Interviewer: How does an antibody hold a surface where oily side chains lie among charged ones, across both helices and loops? That is the problem posed by this site on a DUF2533 family protein from Paenibacillus thalictri.

The target sequence is: MDVRQAITDHTKKMNQHLEQFVELDALREQAIEKAIASCKAGQPFTVDEINRYTQLINEHAKQGISPLRKFVSAQMVEEFASR

The starting antibody Fv is: VH: QVQLQESGPGLVKPSETLSLTCAVSGYSIISLKILGWIRQPPGKGLEWIGSIYNGAYISYNPSLKSRVTISVDTSKNQFSLKLSSVTAADTAVYYCAGVTETDPRRRNWGQGTLVTVSS VL: QSVLTQPPSVSAAPGQKVTISCSGSSSIVGFTFISWYQQLPGTAPKKLIYDDTKRLSGIPDRFSGSKSGTSATLGITGLQTGDEADYYCGTIKLGGKLVFGGGTKLEIK

Backbone model:
Amino acid sequence: MDVRQAITDHTKKMNQHLEQFVELDALREQAIEKAIASCKAGQPFTVDEINRYTQLINEHAKQGISPLRKFVSAQMVEEFASR
Amino acid sequence: QVQLQESGPGLVKPSETLSLTCAVSGYSIISLKILGWIRQPPGKGLEWIGSIYNGAYISYNPSLKSRVTISVDTSKNQFSLKLSSVTAADTAVYYCAGVTETDPRRRNWGQGTLVTVSS
Amino acid sequence: QSVLTQPPSVSAAPGQKVTISCSGSSSIVGFTFISWYQQLPGTAPKKLIYDDTKRLSGIPDRFSGSKSGTSATLGITGLQTGDEADYYCGTIKLGGKLVFGGGTKLEIK
């Protein structure tokens, strides 16, 4: 294996890892926005989708170096919806 | 122990390009988890400029993205900042910073270097 | 203007307690991990707190972080004259983007 190709492959793998985090984090953000909008409208909401993505983000971080996200409670959603 | 040191011209003319280098010692730059630049105008707060994550993924402050380039020279164990088309608003202390693989919770800062944009 | 809002200054006497708030949108404060930094005069910032509440090694336990609702808080008890500094909150936004609060000047009087 060419050493230059091995370095290029390593760089590609690190980029893909960060790009996968960014994709998961964007989906989590969309779920947060949806929960806040439902809460503001006086409609039922859940944090389950938010926390499913949170769990996926944090499991992803075990396989490489990427940021962690915190789990979300219904109270956190309610507090931001009342702002 | 990892040490970072900024270098470059302290005075840059308006419309020109600000160019700084961060020399990394005591640690290999390819083992740094995060490399980045932060600036602080005199008497003001911290502003993140951009970072290289895992030596590959680059993220910039959207307000600066059109004018900023961060790059790495692994052979010199250095990374750099270029900020084009500067104005007086770009006068600041510029810090380089790094996060090591062995202590990823700590950000290691250079001492900072003042860059003044003036005619 | 910073997306993380901090009071511009706080003051207290030696030995007293002070709190510094950091507030912002749900995507900035409520649903991310907050770090706190101390910047002594003429020096680079130093991280004190990570993951909302956890102290870095070597940071005295009189520094504490907490989060309640839409706001994160740095608490400092037993104030010493050496604590006079600027304090920043910070977090990582979507896309790996680092964001700092506007900073709070702590004056010891």

HC and LC denote the heavy and light chains, and numbering is sequential along each chain. What is our evidence?

Designer: Every structure and binding outcome here is a computed prediction, with nothing measured. In the starting model, the HC lies against target M14, L18 and I65, while the LC reaches the target loop from P67 to K70 and the helices bearing I32 and F80. Each variant is compared with the current lead, initially the starting design.

Interviewer: If the LC G30→P variant were made, would it lose grip on the target?

Designer: No, its predicted grip tightens greatly, and it becomes the current lead. In CDR-L1, the glycine only grazes target K70, M76 and F80, whereas proline rests against F80. LC S26 loses its contact with F80, and HC I34 gains one with target I65. Proline probably helps by supplying a nonpolar surface and stiffening the loop.

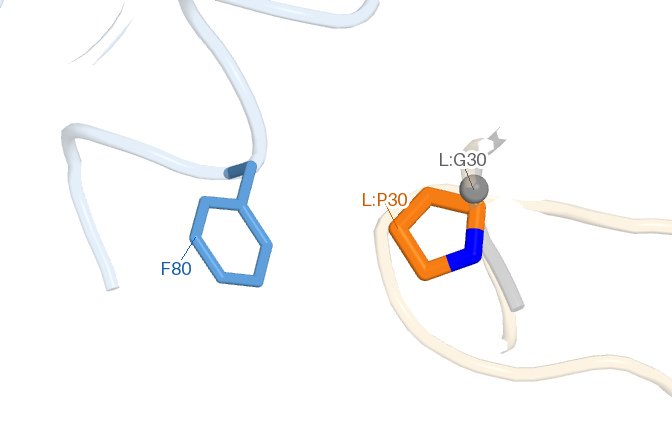
LC G30→P beside target F80, with the old side chain gray, the new one orange and target residues blue. Dashes in these pictures mark polar contacts in a single prediction; the text follows the consensus of the predictions, so the two can differ.

Interviewer: Does LC F31→L improve binding, or is it a liability?

Designer: It's a severe predicted liability, so phenylalanine stays. In CDR-L1, its ring nestles among target I32, I36, V72, M76, V77 and F80, and its backbone hydrogen-bonds to target R28. With leucine, the model cannot place the antibody reliably. My inference is that this hydrophobic pocket needs a particular shape as well as an oily occupant.

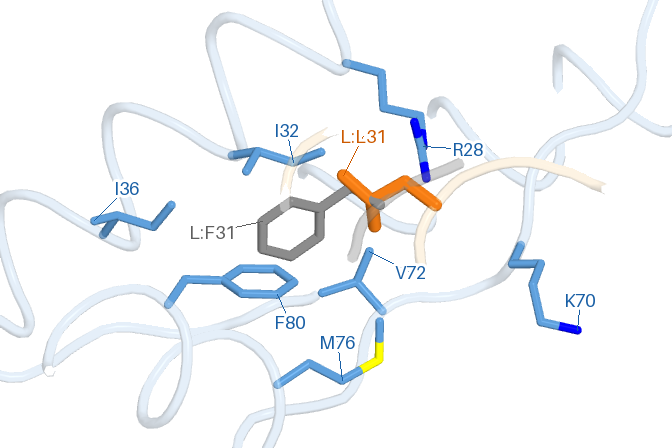
LC F31→L with target R28, I32, I36, V72, M76 and F80.

Interviewer: If the binder carried LC F31→Y, would its binding get stronger?

Designer: No, it is predicted to weaken drastically, and the change is dropped. Tyrosine keeps the ring but adds a hydroxyl, which may crowd the pocket or be buried without a partner. That is conjecture, because there is no trustworthy bound arrangement to inspect.

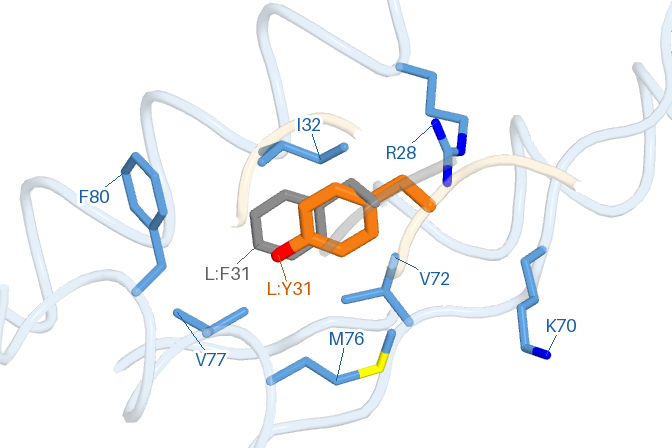
LC F31→Y with target I32, V72, M76, V77 and F80.

Interviewer: I'd welcome your opinion on whether HC N54→M pushes affinity up or down.

Designer: Down, by the prediction, so asparagine remains. In CDR-H2, it touches target M14 and hydrogen-bonds to the backbone of target I65. Methionine contacts both residues but loses the bond. Extra nonpolar contact apparently doesn't replace the fit of the compact amide.

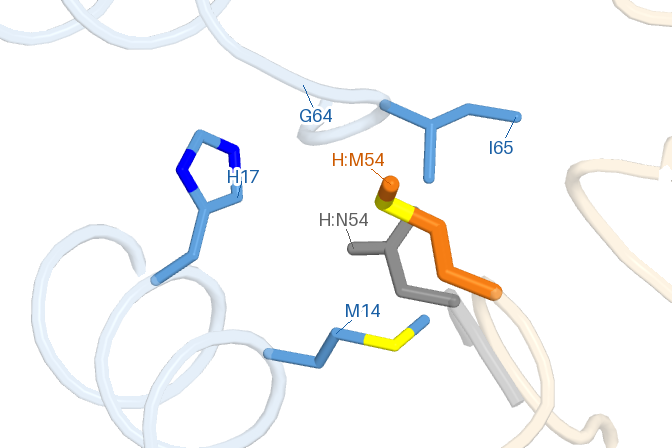
HC N54→M with target M14, H17, G64 and I65.

Interviewer: Would HC P104→R loosen the antibody's hold?

Designer: No, the modelled hold tightens, and this becomes the current lead. The CDR-H3 proline hardly reaches target I65. Arginine lies along it and hydrogen-bonds to the backbone of target A61, while HC Y57 gains contact with target N15. The longer side chain plausibly spans a gap that proline leaves open.

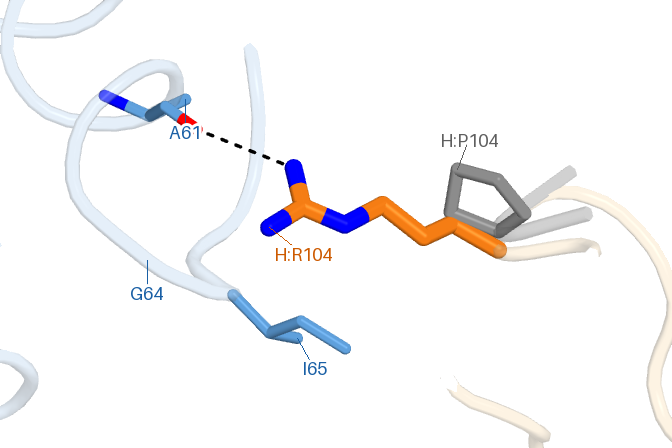
HC P104→R with target A61, G64 and I65.

Interviewer: Is HC N54→G an improvement or a liability?

Designer: A major liability in the prediction, and it isn't kept. Glycine loses the hydrogen bond and merely brushes target H10, M14 and I65. HC Y53 gains contact with I65, but HC I34 loses it, and HC A56 and Y57 part from target N15 and E19, respectively. Removing the side chain seems to unsettle the surrounding interface.

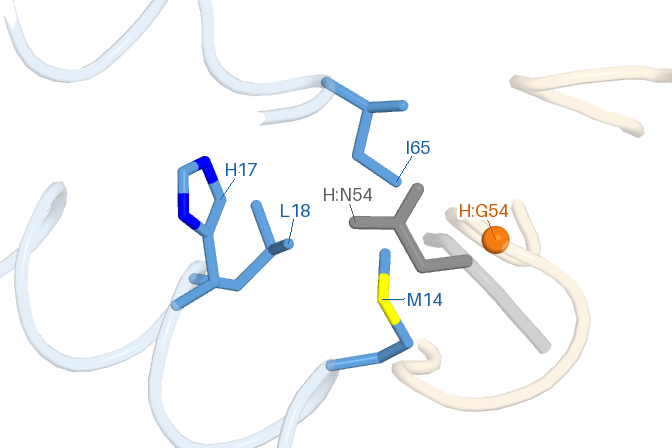
HC N54→G with target M14, H17, L18 and I65.

Interviewer: Would LC S27→R make binding stronger?

Designer: No, predicted binding stays about the same, so the current lead stands. The CDR-L1 serine touches target F80. Arginine keeps that contact, reaches target I36 and forms salt bridges with target E29 and E33, while LC L94 loses target A26. The cost of stripping water from those charges may cancel the gain.

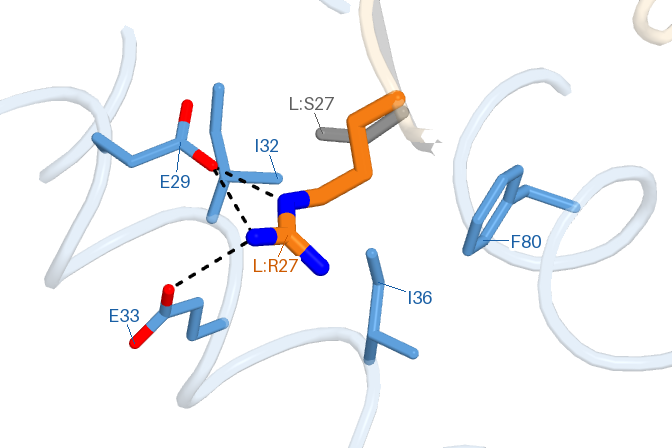
LC S27→R with target E29, E33, I36 and F80.

Interviewer: Which way does LC G96→L push affinity?

Designer: Up, according to the model, making this the current lead. In CDR-L3, glycine scarcely meets target F21, but leucine settles against target L18, F21, V22 and P67. Covering that hydrophobic patch appears to outweigh the losses: HC N54 and R104 give up their hydrogen bonds to the target backbone, and HC A56 loses contact with target M14.

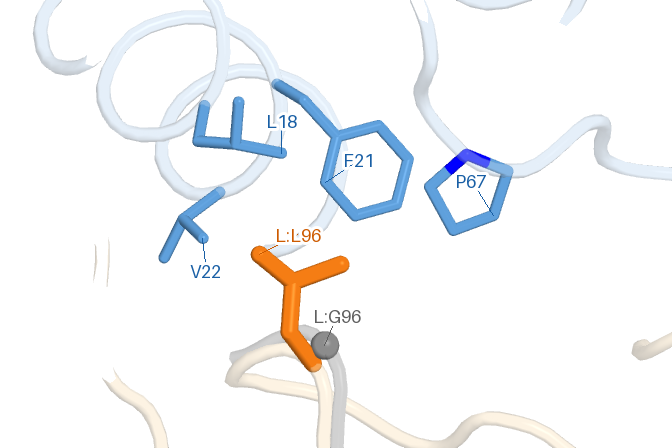
LC G96→L with target L18, F21, V22 and P67.

Interviewer: If LC G95→S were made, would the grip slip?

Designer: No, the computed grip is essentially unchanged, and glycine stays. This CDR-L3 position only skims target V22, and serine just adds a glancing approach to target D25. Neither forms a substantial contact.

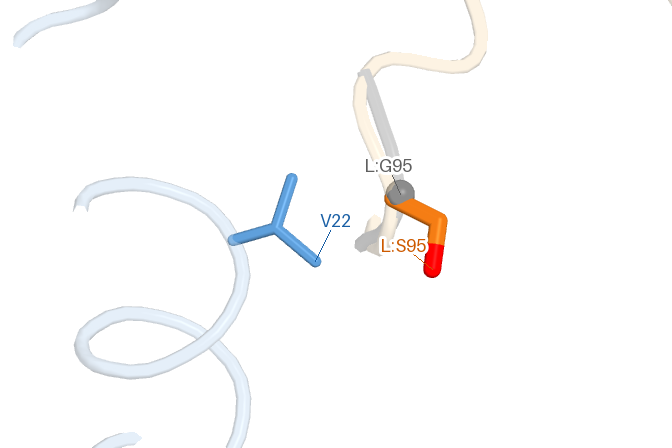
LC G95→S beside target V22.

Interviewer: Does LC I28→Y help or hurt?

Designer: Neither; it's predicted to be neutral and isn't carried forward. The CDR-L1 isoleucine has no consistent target contact, while tyrosine leans against target E29. A ring beside a charged side chain probably buries little useful surface.

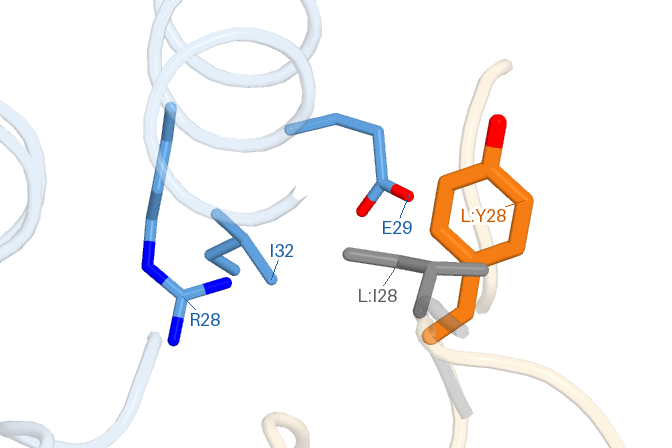
LC I28→Y with target R28, E29 and I32.

Interviewer: With HC Y57→R, would binding strengthen?

Designer: No, it is expected to weaken instead, so tyrosine stays. In CDR-H2, its ring lies across target N15, L18 and E19. Arginine retains L18 and makes a salt bridge with E19, but loses N15, and HC I34 loses target I65. The charge pair seems a poor exchange for a broad aromatic face.

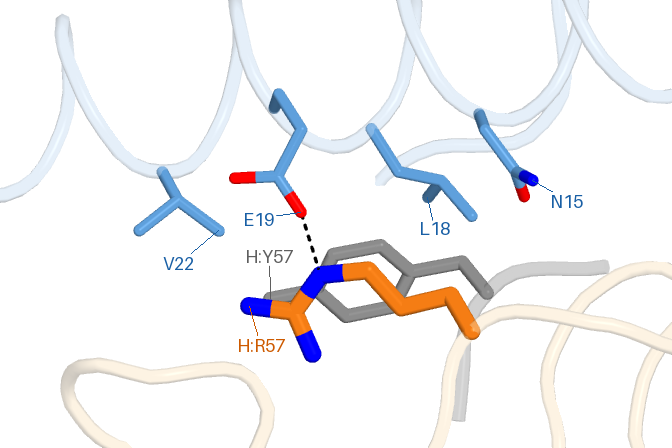
HC Y57→R with target N15, L18, E19 and V22.

Interviewer: And your opinion of HC Y57→K: affinity up or down?

Designer: Down in the model, leaving the current lead in place. Lysine touches target L18 and makes a backbone hydrogen bond with target N15, but tyrosine's contact with target E19 is gone. As with arginine, a flexible, charged chain seems to cover this helix less well than the ring.

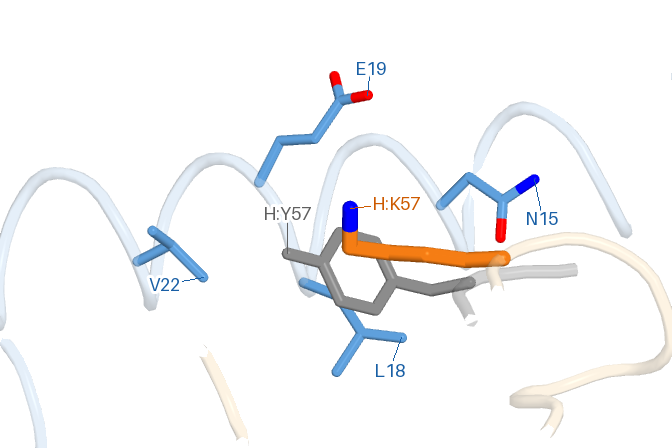
HC Y57→K with target N15, L18, E19 and V22.

Interviewer: Would an LC T32→V variant lose grip?

Designer: No, its predicted grip stays about level, and threonine is retained. Both of these similarly shaped side chains sit against target R69 from CDR-L1, so the hydroxyl appears dispensable. The valine variant adds a backbone hydrogen bond to target K70, and the contacts don't explain why that brings no gain.

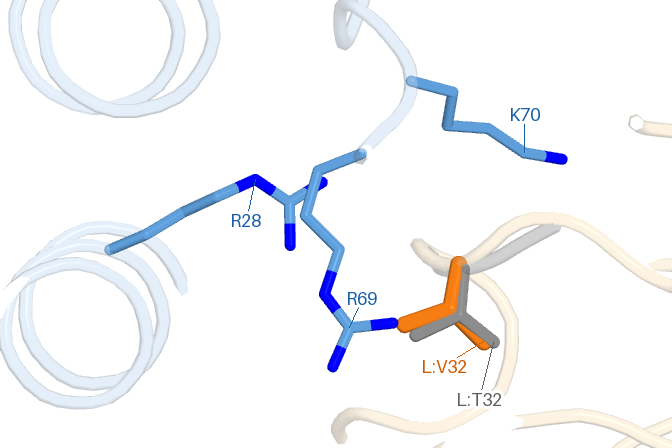
LC T32→V with target R28, R69 and K70.

Interviewer: Is LC F31→E a benefit or a liability?

Designer: A very large predicted liability, so it is set aside. No dependable binding arrangement emerges. Glutamate removes the ring from the pocket around target I32, V72 and F80, and would put a charge there. Since leucine and tyrosine also fare badly, I infer a need for both phenylalanine's shape and its nonpolar character.

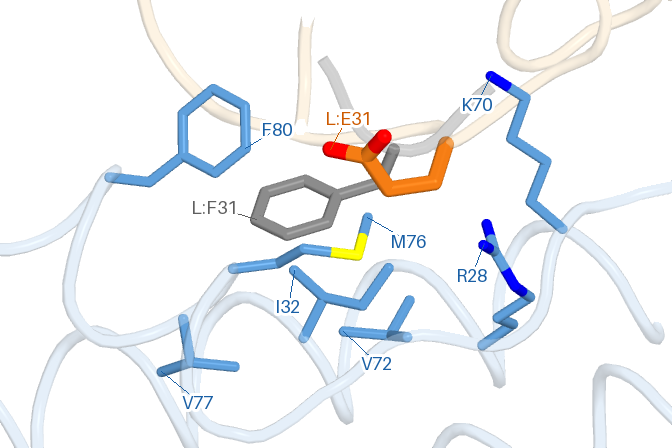
LC F31→E with target R28, I32, V72, M76, V77 and F80.

Interviewer: If the binder carried LC L94→Y, would it bind more strongly?

Designer: No, modelled binding is much the same, and leucine stays. From CDR-L3, it contacts target D25 and A26. Tyrosine meets target E29 instead, and LC S27 loses target F80. This looks like a trade of comparable contacts.

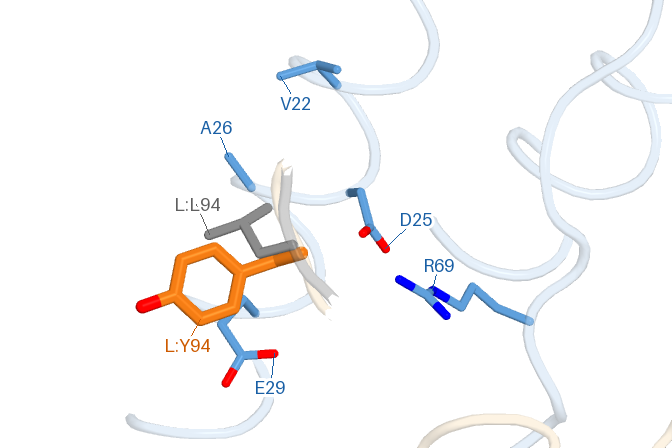
LC L94→Y with target V22, D25, A26, E29 and R69.

Interviewer: Which design comes out best overall?

Designer: The one combining LC G30→P, HC P104→R and LC G96→L. It is predicted to bind far better than the starting design, with a confidently modelled interface.

Its sequence is: VH: QVQLQESGPGLVKPSETLSLTCAVSGYSIISLKILGWIRQPPGKGLEWIGSIYNGAYISYNPSLKSRVTISVDTSKNQFSLKLSSVTAADTAVYYCAGVTETDRRRRNWGQGTLVTVSS VL: QSVLTQPPSVSAAPGQKVTISCSGSSSIVPFTFISWYQQLPGTAPKKLIYDDTKRLSGIPDRFSGSKSGTSATLGITGLQTGDEADYYCGTIKLGLKLVFGGGTKLEIK

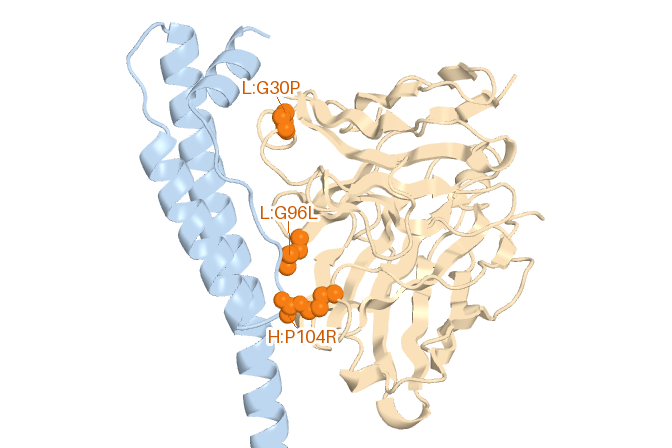
The whole final complex, with the target pale blue, the binder pale orange and side chains that differ from the start as orange spheres.

Interviewer: So what does this target want from a binder?

Designer: The predictions favor close nonpolar fit: phenylalanine at LC 31 in the pocket between target I32 and F80, proline at LC 30 against F80, and leucine at LC 96 over the patch around target F21. On the HC, they favor arginine's reach at 104 beside target I65, tyrosine's flat face at 57, and asparagine at 54, whose advantage may involve size, since its hydrogen bond is absent from the best design. LC F33, D52 and I92 also engage the target loop from P67 to K70, though no variant tests them.

The predictions argue against leucine, tyrosine or glutamate at LC 31, glycine or methionine at HC 54, and long positive side chains at HC 57. New salt bridges and contacts with target E29 bring no predicted benefit. The favored changes all occur where a residue falls just short of a hydrophobic target surface and its replacement closes the gap.